A glutamate set among the methionines of a helix was the most distinctive residue of this site on a STAS domain-containing protein from Bacteroidota. Along that helix, acidic and hydrophobic side chains lay side by side.

The target sequence was: MNFKIDTKEKFKVITPFAGVNAAIMTAELEAFLISNMQQPPPHVVLNLKEINNLPVQDAGKIAEIQQQYYAHGHSFVICEMNEQVKSVFNNLPLEEPLNMTPTESEAWDMIQMEEIERDLMDGFDEQENQ

The binder, a nanobody (VHH), started as: QVQLQESGGGLVQAGGSLRLSCAASGSIFRVSVVGWYRQAPGKQRELLASIGKSGRTKYADSVKDRFTISRDNAKNTVYLQINSLKPEDTAVYYCNSLNVDYRGDFYEYWGQGTQVTVSS

Structure prediction before any mutation:
Amino acid sequence: MNFKIDTKEKFKVITPFAGVNAAIMTAELEAFLISNMQQPPPHVVLNLKEINNLPVQDAGKIAEIQQQYYAHGHSFVICEMNEQVKSVFNNLPLEEPLNMTPTESEAWDMIQMEEIERDLMDGFDEQENQ
Amino acid sequence: QVQLQESGGGLVQAGGSLRLSCAASGSIFRVSVVGWYRQAPGKQRELLASIGKSGRTKYADSVKDRFTISRDNAKNTVYLQINSLKPEDTAVYYCNSLNVDYRGDFYEYWGQGTQVTVSS
Repeated sequence: MNFKIDTKEKFKVITPFAGVNAAIMTAELEAFLISNMQQPPPHVVLNLKEINNLPVQDAGKIAEIQQQYYAHGHSFVICEMNEQVKSVFNNLPLEEPLNMTPTESEAWDMIQMEEIERDLMDGFDEQENQ
Repeated sequence: QVQLQESGGGLVQAGGSLRLSCAASGSIFRVSVVGWYRQAPGKQRELLASIGKSGRTKYADSVKDRFTISRDNAKNTVYLQINSLKPEDTAVYYCNSLNVDYRGDFYEYWGQGTQVTVSS
């Protein structure tokens, strides 16, 4: 496997490294990220600190998966990118900006903010709708 | 302190459209959710749509095909586009914000409301 998993209380930290053929989004990693949406805690910090060069195809797959996470009500935050990796993401033709932070610590905080927001929207709707 | 100011209400013929605005002034919060409500005379206040600072939205089933909520974080303003209006949509429309600061303290604010009147 070309990635490490560190499971925290509220989210998982996934740290990929280059696999065979320098691929980052391997079939194993993609399958794990898809299945993970059904396994608590589902939220992900994707830490790219080990990635020196991100292929455009892999960046596109990451962006698509982030979109899928948010569509299912889960957080997915990318962090620890070098300048080449940031440039690849920034040049993708996306309708909406990617959810990215400079550091893993900021990604943790963003997931916490998004959890509070979801709780407010869910609890508020159910409790206040009378 | 935060103040919410609704605008964009008025008199409109059935089938028409209005764009309501909820402008917030004051403090910036770690987490902010804005909801649009309406209340017709003699009716309970009804949640129509909500939007988080992240852009995540929710809609009541009764309006999800006609109403669109959006947010401009730079202007600290939330919009409700209301289309295909019917006389039954006549009500006072309120915005509400639910907020959490960096200390974790909760704050709720309501606007004064804007009247929407739909003539047949």

All structures and outcomes here were computed, with each predicted complex judged at its interface, and none was measured. Numbering is sequential along each chain and follows no antibody scheme.

In the starting model the glutamate, target Glu117, took hydrogen bonds from the binder's CDR2 loop. CDR1 lay over target Met113 to Met121, CDR3 reached Ile116 and Leu120, and framework residues met Phe124. Each variant was built on, and compared with, the best design so far, called the incumbent.

In p.Ser50Lys+p.Gly52Leu, two small CDR2 residues were replaced. Both had grazed target Met121, and Gly52 also Glu117. Introducing the pair greatly decreased predicted affinity, and the starting design stayed. No reliable complex emerged. The larger side chains may have lacked room against the helix, although neither was tested alone.

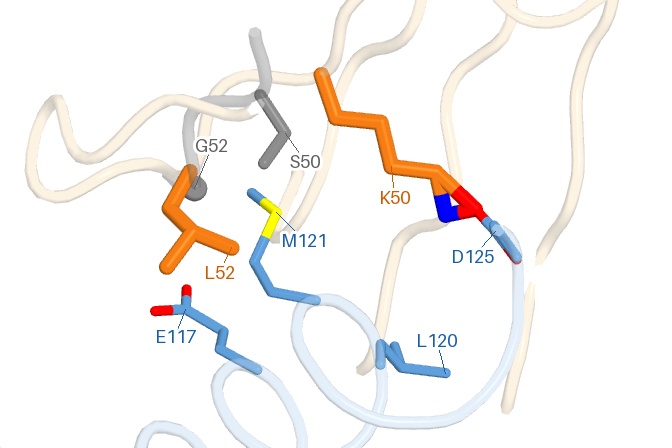
The replacements p.Ser50Lys+p.Gly52Leu near target Glu117 and Met121, with old side chains gray, new ones orange and target residues blue. In every panel, a dashed line is a polar contact in that particular model; the discussion ignores those that don't recur across predictions.

The variant p.Val33Ile+p.Gly52Arg altered the same glycine and a CDR1 valine that had rested on target Glu117, Leu120 and Met121. Relative to the incumbent, it scarcely altered the predicted association, and it was not kept. The binder sat differently, with Ile33 on target Met110 and Met113, and Arg52 forming salt bridges to Glu114 and Glu117. The new arrangement apparently offered about as much as the old.

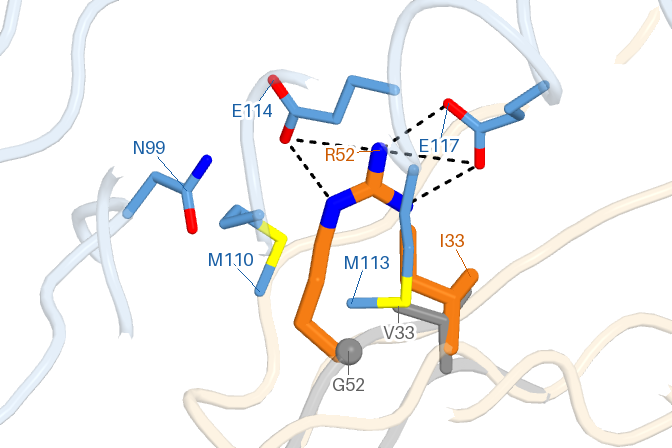
The replacements p.Val33Ile+p.Gly52Arg with target Met110, Met113, Glu114 and Glu117.

The binder was next changed by p.Arg30Ile+p.Val31Ile+p.Lys53Arg. Arg30 had formed a salt bridge with target Asp109, hydrogen-bonded to Gln112 and leaned on Met113. Val31 had covered target Met113, Ile116 and Glu117, and the Lys53 backbone had bonded to Glu117. What followed for predicted binding was severe impairment, and the variant was dropped. It could not be placed with confidence, so the loss of the arginine's polar contacts was only one possible cause.

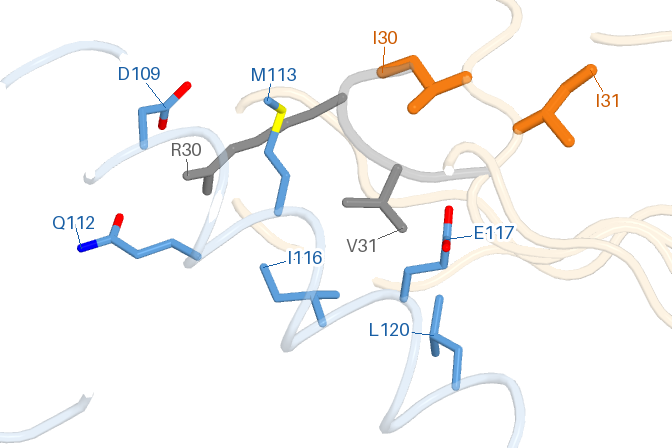
The replacements p.Arg30Ile+p.Val31Ile beside target Asp109, Gln112, Met113 and Ile116.

In p.Arg30Leu+p.Ser32Asp+p.Phe106Leu, that arginine was replaced along with Ser32, which had brushed target Glu117, and CDR3 Phe106, which had lain against target Leu120. Computed affinity declined from that of the incumbent, which was retained. Leu30, Asp32 and Leu106 made only glancing contact with target Met113, Glu117 and Leu120, respectively. A lost salt bridge, thinner packing and a carboxylate placed near a glutamate could each have contributed.

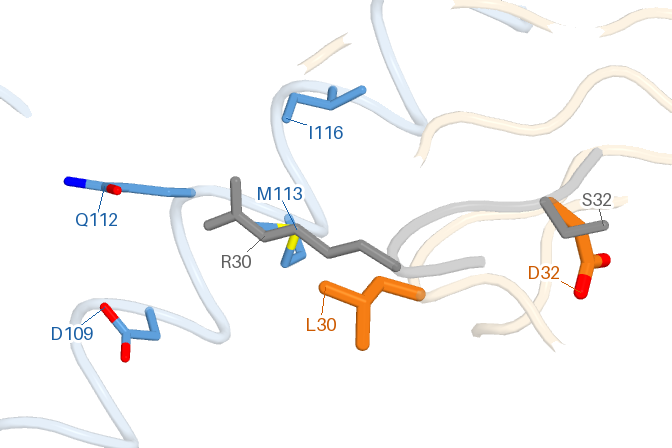
The replacements p.Arg30Leu+p.Ser32Asp with target Asp109, Gln112 and Met113.

The single replacement p.Lys53Ser concerned a CDR2 residue that had bonded to target Glu117 through its backbone alone. Its effect on predicted binding was judged favorable, and the variant became the incumbent. Ser53 kept the backbone bond and added one from its hydroxyl, while a shift in the pose let the backbone of binder Ser32 bond to Glu117 too. Binder Arg30 left target Asp109, Gln112 and Met113 for Met110 and the backbone of Met100. A short hydrogen-bond donor probably helped the two loops close around the carboxylate.

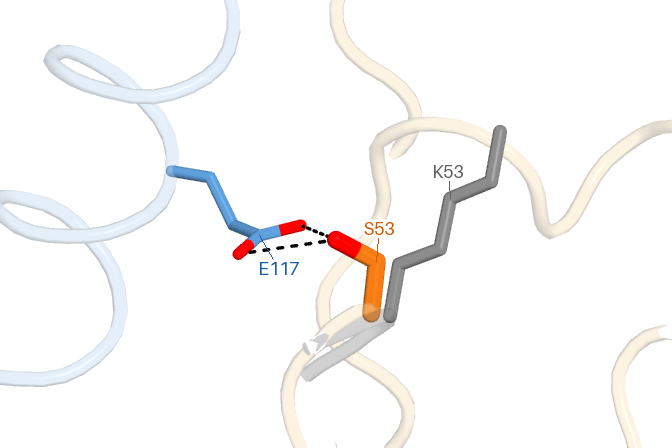
The replacement p.Lys53Ser beside target Glu117.

In p.Ser50Pro+p.Ser53Pro+p.Phe106Tyr, the new serine was replaced together with Ser50, by then against target Phe124, and Phe106, still on Leu120. The result was predicted to be a far looser binder than the incumbent and was discarded. The pose moved, putting Pro50 on target Met121 and Phe124, Pro53 on Met110 and Met113, and Tyr106 on Ile116. Proline has neither a backbone NH nor a hydroxyl, so position 53 lost both bonds to Glu117, a likely part of the cost.

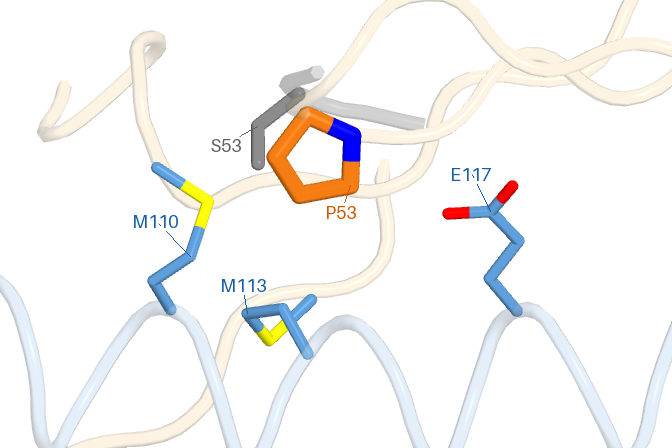
The replacement p.Ser53Pro with target Met110, Met113 and Glu117.

The variant p.Val31Tyr+p.Ser53Lys+p.Tyr59Lys restored the original lysine in place of the serine bonded to target Glu117. Val31 had nestled among target Met110, Met113, Glu114 and Glu117, whereas Tyr59 had no lasting partner. Introducing these replacements sharply decreased modelled affinity, and the incumbent stood. No trustworthy pose was found. Removing the hydroxyl presumably undid the earlier gain, and a ring at position 31 may have crowded the helix.

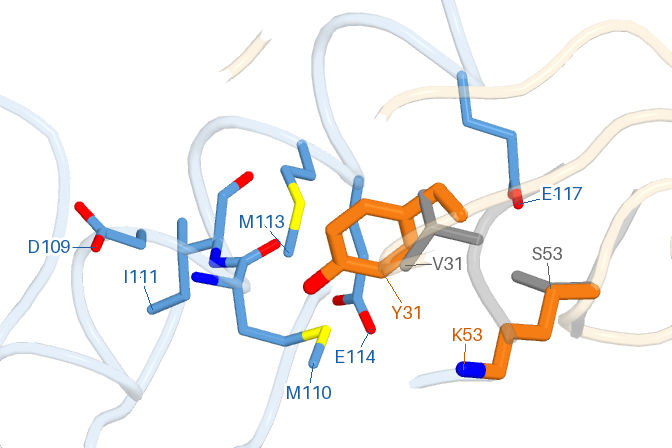
The replacements p.Val31Tyr+p.Ser53Lys near target Met110, Met113, Glu114 and Glu117.

With p.Arg56Tyr+p.Tyr102Trp+p.Gly104Asn, the changes spanned CDR2 and CDR3. Arg56 had lain on target Met121 and paired with Asp122, Tyr102 had touched Asp109, and Gly104 had skimmed Ile116. Relative to the incumbent, the set greatly weakened the predicted association and was rejected. The binder's position became uncertain. Loss of the arginine's charge was a plausible reason, though the added bulk in CDR3 could not be excluded.

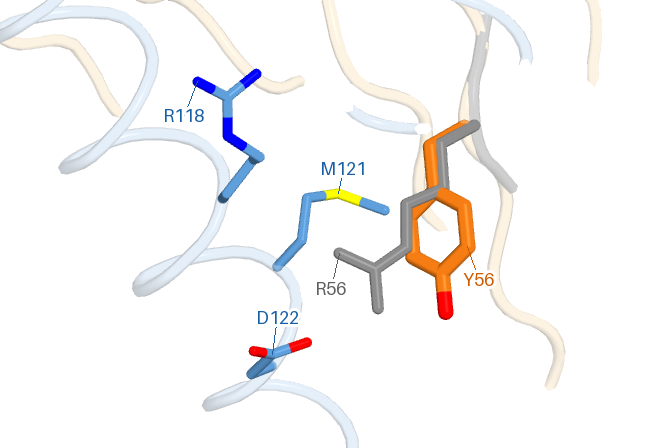
The replacement p.Arg56Tyr beside target Arg118, Met121 and Asp122.

The binder was then changed by p.Ser50Asn+p.Lys58Trp+p.Phe106Tyr. Lys58 had touched target Met121 and formed salt bridges with Asp122 and Asp125, while Ser50 had met Phe124 and Phe106 had met Leu120. Predicted binding was enhanced, and all three replacements were carried forward. Trp58 spread over target Phe124, Asp125 and Glu128, hydrogen-bonding to Glu128 and the Phe124 backbone. Asn50 contacted target Met121 and Phe124, Tyr106 stayed on Leu120, and binder Arg56 gained a salt bridge to Asp125. The broad indole may have repaid the lost ion pairs while the arginine took over one of them, but credit belonged to the set.

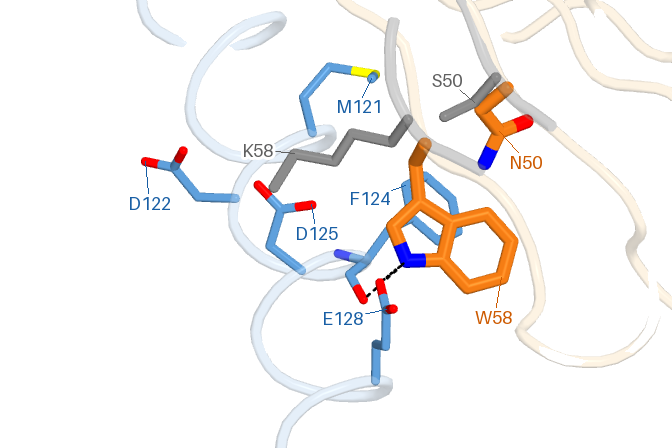
The replacements p.Ser50Asn+p.Lys58Trp with target Met121, Phe124, Asp125 and Glu128.

The replacement p.Val33Ala trimmed a side chain that had sat on target Leu120 and Met121. Computed affinity fell far below the incumbent's, and valine was retained. The model gave no dependable pose. Because the change stood alone, it suggested that the two methyl groups of valine filled an important space against this hydrophobic patch.

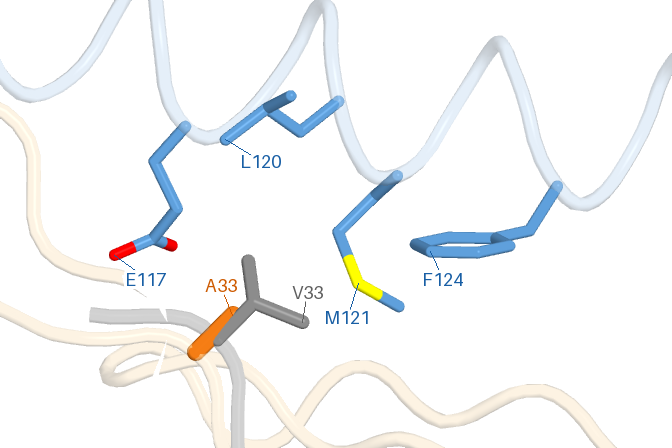
The replacement p.Val33Ala near target Leu120 and Met121.

In p.Arg56Ile, the residue replaced had lain along target Met121 and Asp122 and formed salt bridges to Asp122 and Asp125. The verdict on predicted binding was strongly unfavorable, and arginine stayed. Again no convincing complex formed. A short, branched hydrocarbon cannot pair with aspartates, and together with the earlier tyrosine variant this pointed to a need for reach and positive charge.

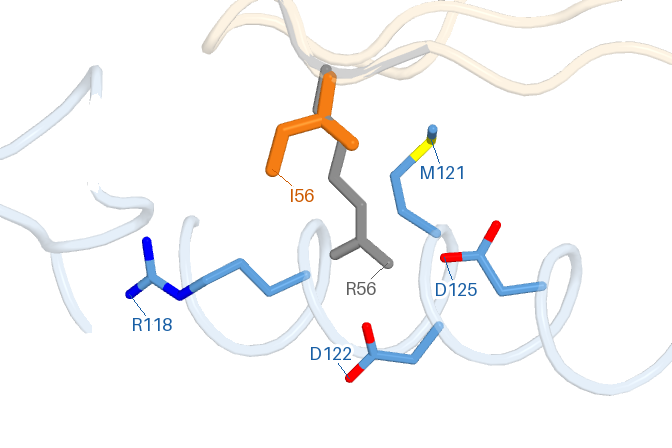
The replacement p.Arg56Ile beside target Met121, Asp122 and Asp125.

The variant p.Asp101Leu+p.Tyr102Ile altered CDR3, where Asp101 had just reached target Met113 and Tyr102 had rested on Asp109. The resulting binder was predicted to be about as tight as the incumbent and was not adopted. Leu101 grazed target Met113 and Ile116, Ile102 met Asp109 and Met113, and binder Ala74 came against target Pro97. These contacts were perhaps too peripheral to matter.

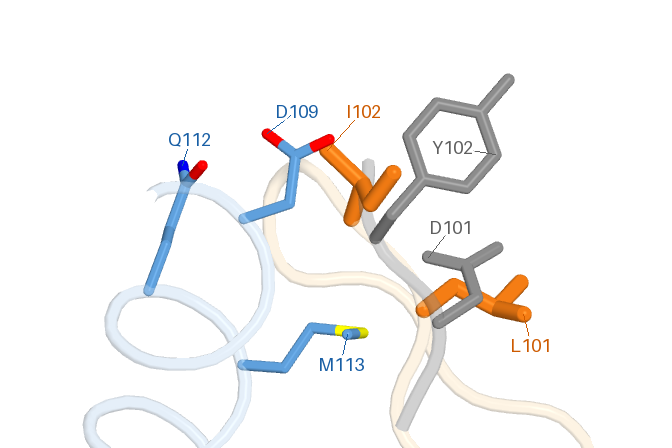
The replacements p.Asp101Leu+p.Tyr102Ile with target Asp109, Gln112 and Met113.

Three glycines entered with p.Ser32Gly+p.Val100Gly+p.Tyr106Gly. The Ser32 backbone had bonded to target Glu117, binder Val100 had covered Met113, Ile116 and Glu117, and Tyr106 had covered Leu120. Introducing them greatly decreased expected affinity, and the incumbent remained. The binder found no well-defined placement. Removal of packing surface and greater loop flexibility were both reasonable explanations.

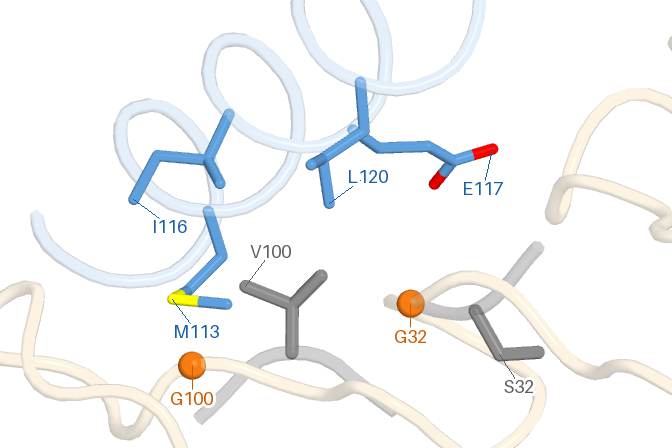
The replacements p.Ser32Gly+p.Val100Gly near target Met113, Ile116 and Glu117.

In p.Ser54Tyr+p.Tyr106Leu, the serine had only skirted target Tyr70 and Glu117, and the tyrosine had lain on Leu120. Relative to the incumbent, the pair strengthened the predicted association, and both were kept. Tyr54 pressed against target Tyr70 and Glu114 and hydrogen-bonded to Asn99 and Glu114. Leu106 held on to target Leu120, although binder Val100 lost Glu117 and binder Tyr102 lost Asp109. The new tyrosine plausibly helped by extending the interface beyond the main helix, but its effect was not isolated.

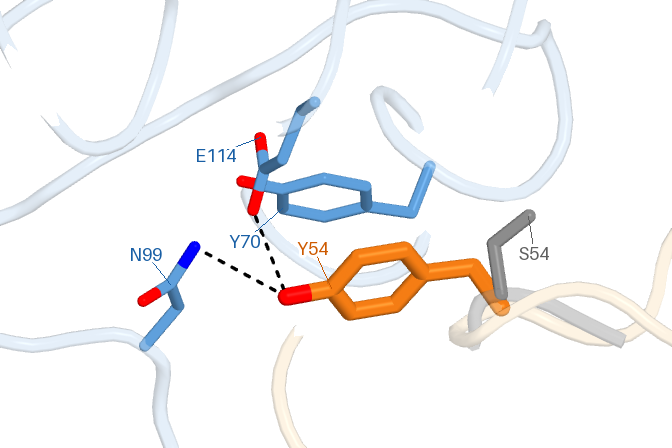
The replacement p.Ser54Tyr with target Tyr70, Asn99 and Glu114.

The binder was changed by p.Tyr54Trp+p.Tyr59Gln, which replaced that tyrosine and another in faint contact with target Glu128. There was essentially no net effect on predicted binding, and the incumbent was retained. Trp54 stayed on target Tyr70 without the hydrogen bonds, and Gln59 had no steady partner. Aromatic packing may have mattered more than the hydroxyl, though the contacts alone did not explain why the losses cost so little.

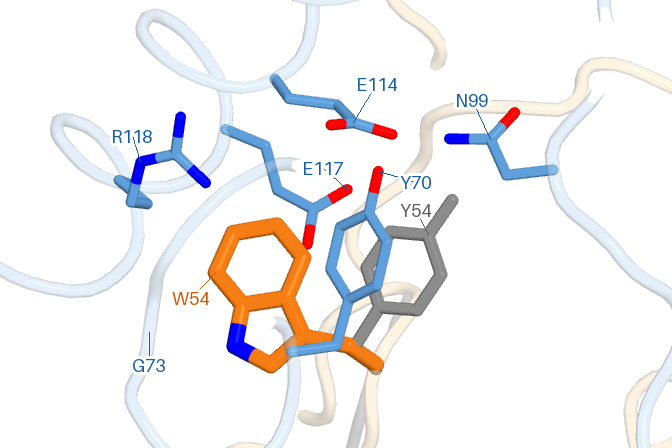
The replacement p.Tyr54Trp beside target Tyr70, Asn99 and Glu114.

The best design overall carried p.Ser50Asn+p.Lys53Ser+p.Ser54Tyr+p.Lys58Trp+p.Phe106Leu. It was predicted to bind far better than the starting nanobody, and its interface was modelled with confidence.

Its sequence was: QVQLQESGGGLVQAGGSLRLSCAASGSIFRVSVVGWYRQAPGKQRELLANIGSYGRTWYADSVKDRFTISRDNAKNTVYLQINSLKPEDTAVYYCNSLNVDYRGDLYEYWGQGTQVTVSS

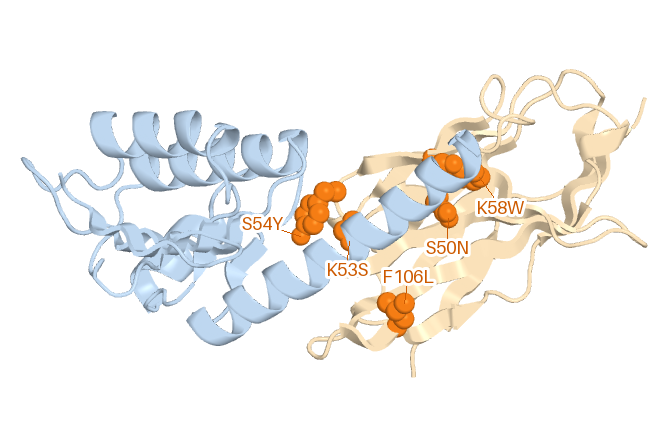
The whole final complex, with the target pale blue, the binder pale orange and the side chains that differ from the start as orange spheres.

The predictions favored a binder that surrounded target Glu117 with hydrogen-bond donors, supplied by a serine at position 53 and the backbones of positions 32 and 53. They favored compact hydrophobic residues along the helix, most clearly valine at 33 on target Leu120 and Met121, with valines at 31 and 100 covering Met113. Binder position 106 could meet Leu120 with phenylalanine, tyrosine or leucine. Toward one end of the site, the preferred combination was arginine at 56 for target Asp122 and Asp125, with tryptophan at 58 and asparagine at 50 against Phe124. Toward the other, it was an aromatic ring at 54 against target Tyr70, with binder Arg30 retained beside target Asn99 and Met110.

The clearest things to avoid were shrinking position 33 and exchanging Arg56 for an uncharged hydrophobic residue. With less certainty, because the replacements came in groups, the predictions also disfavored proline at 53, a large ring at 31, aliphatic residues at 30, lysine at 50 paired with leucine at 52, and glycines in place of the loop residues that lay against the helix.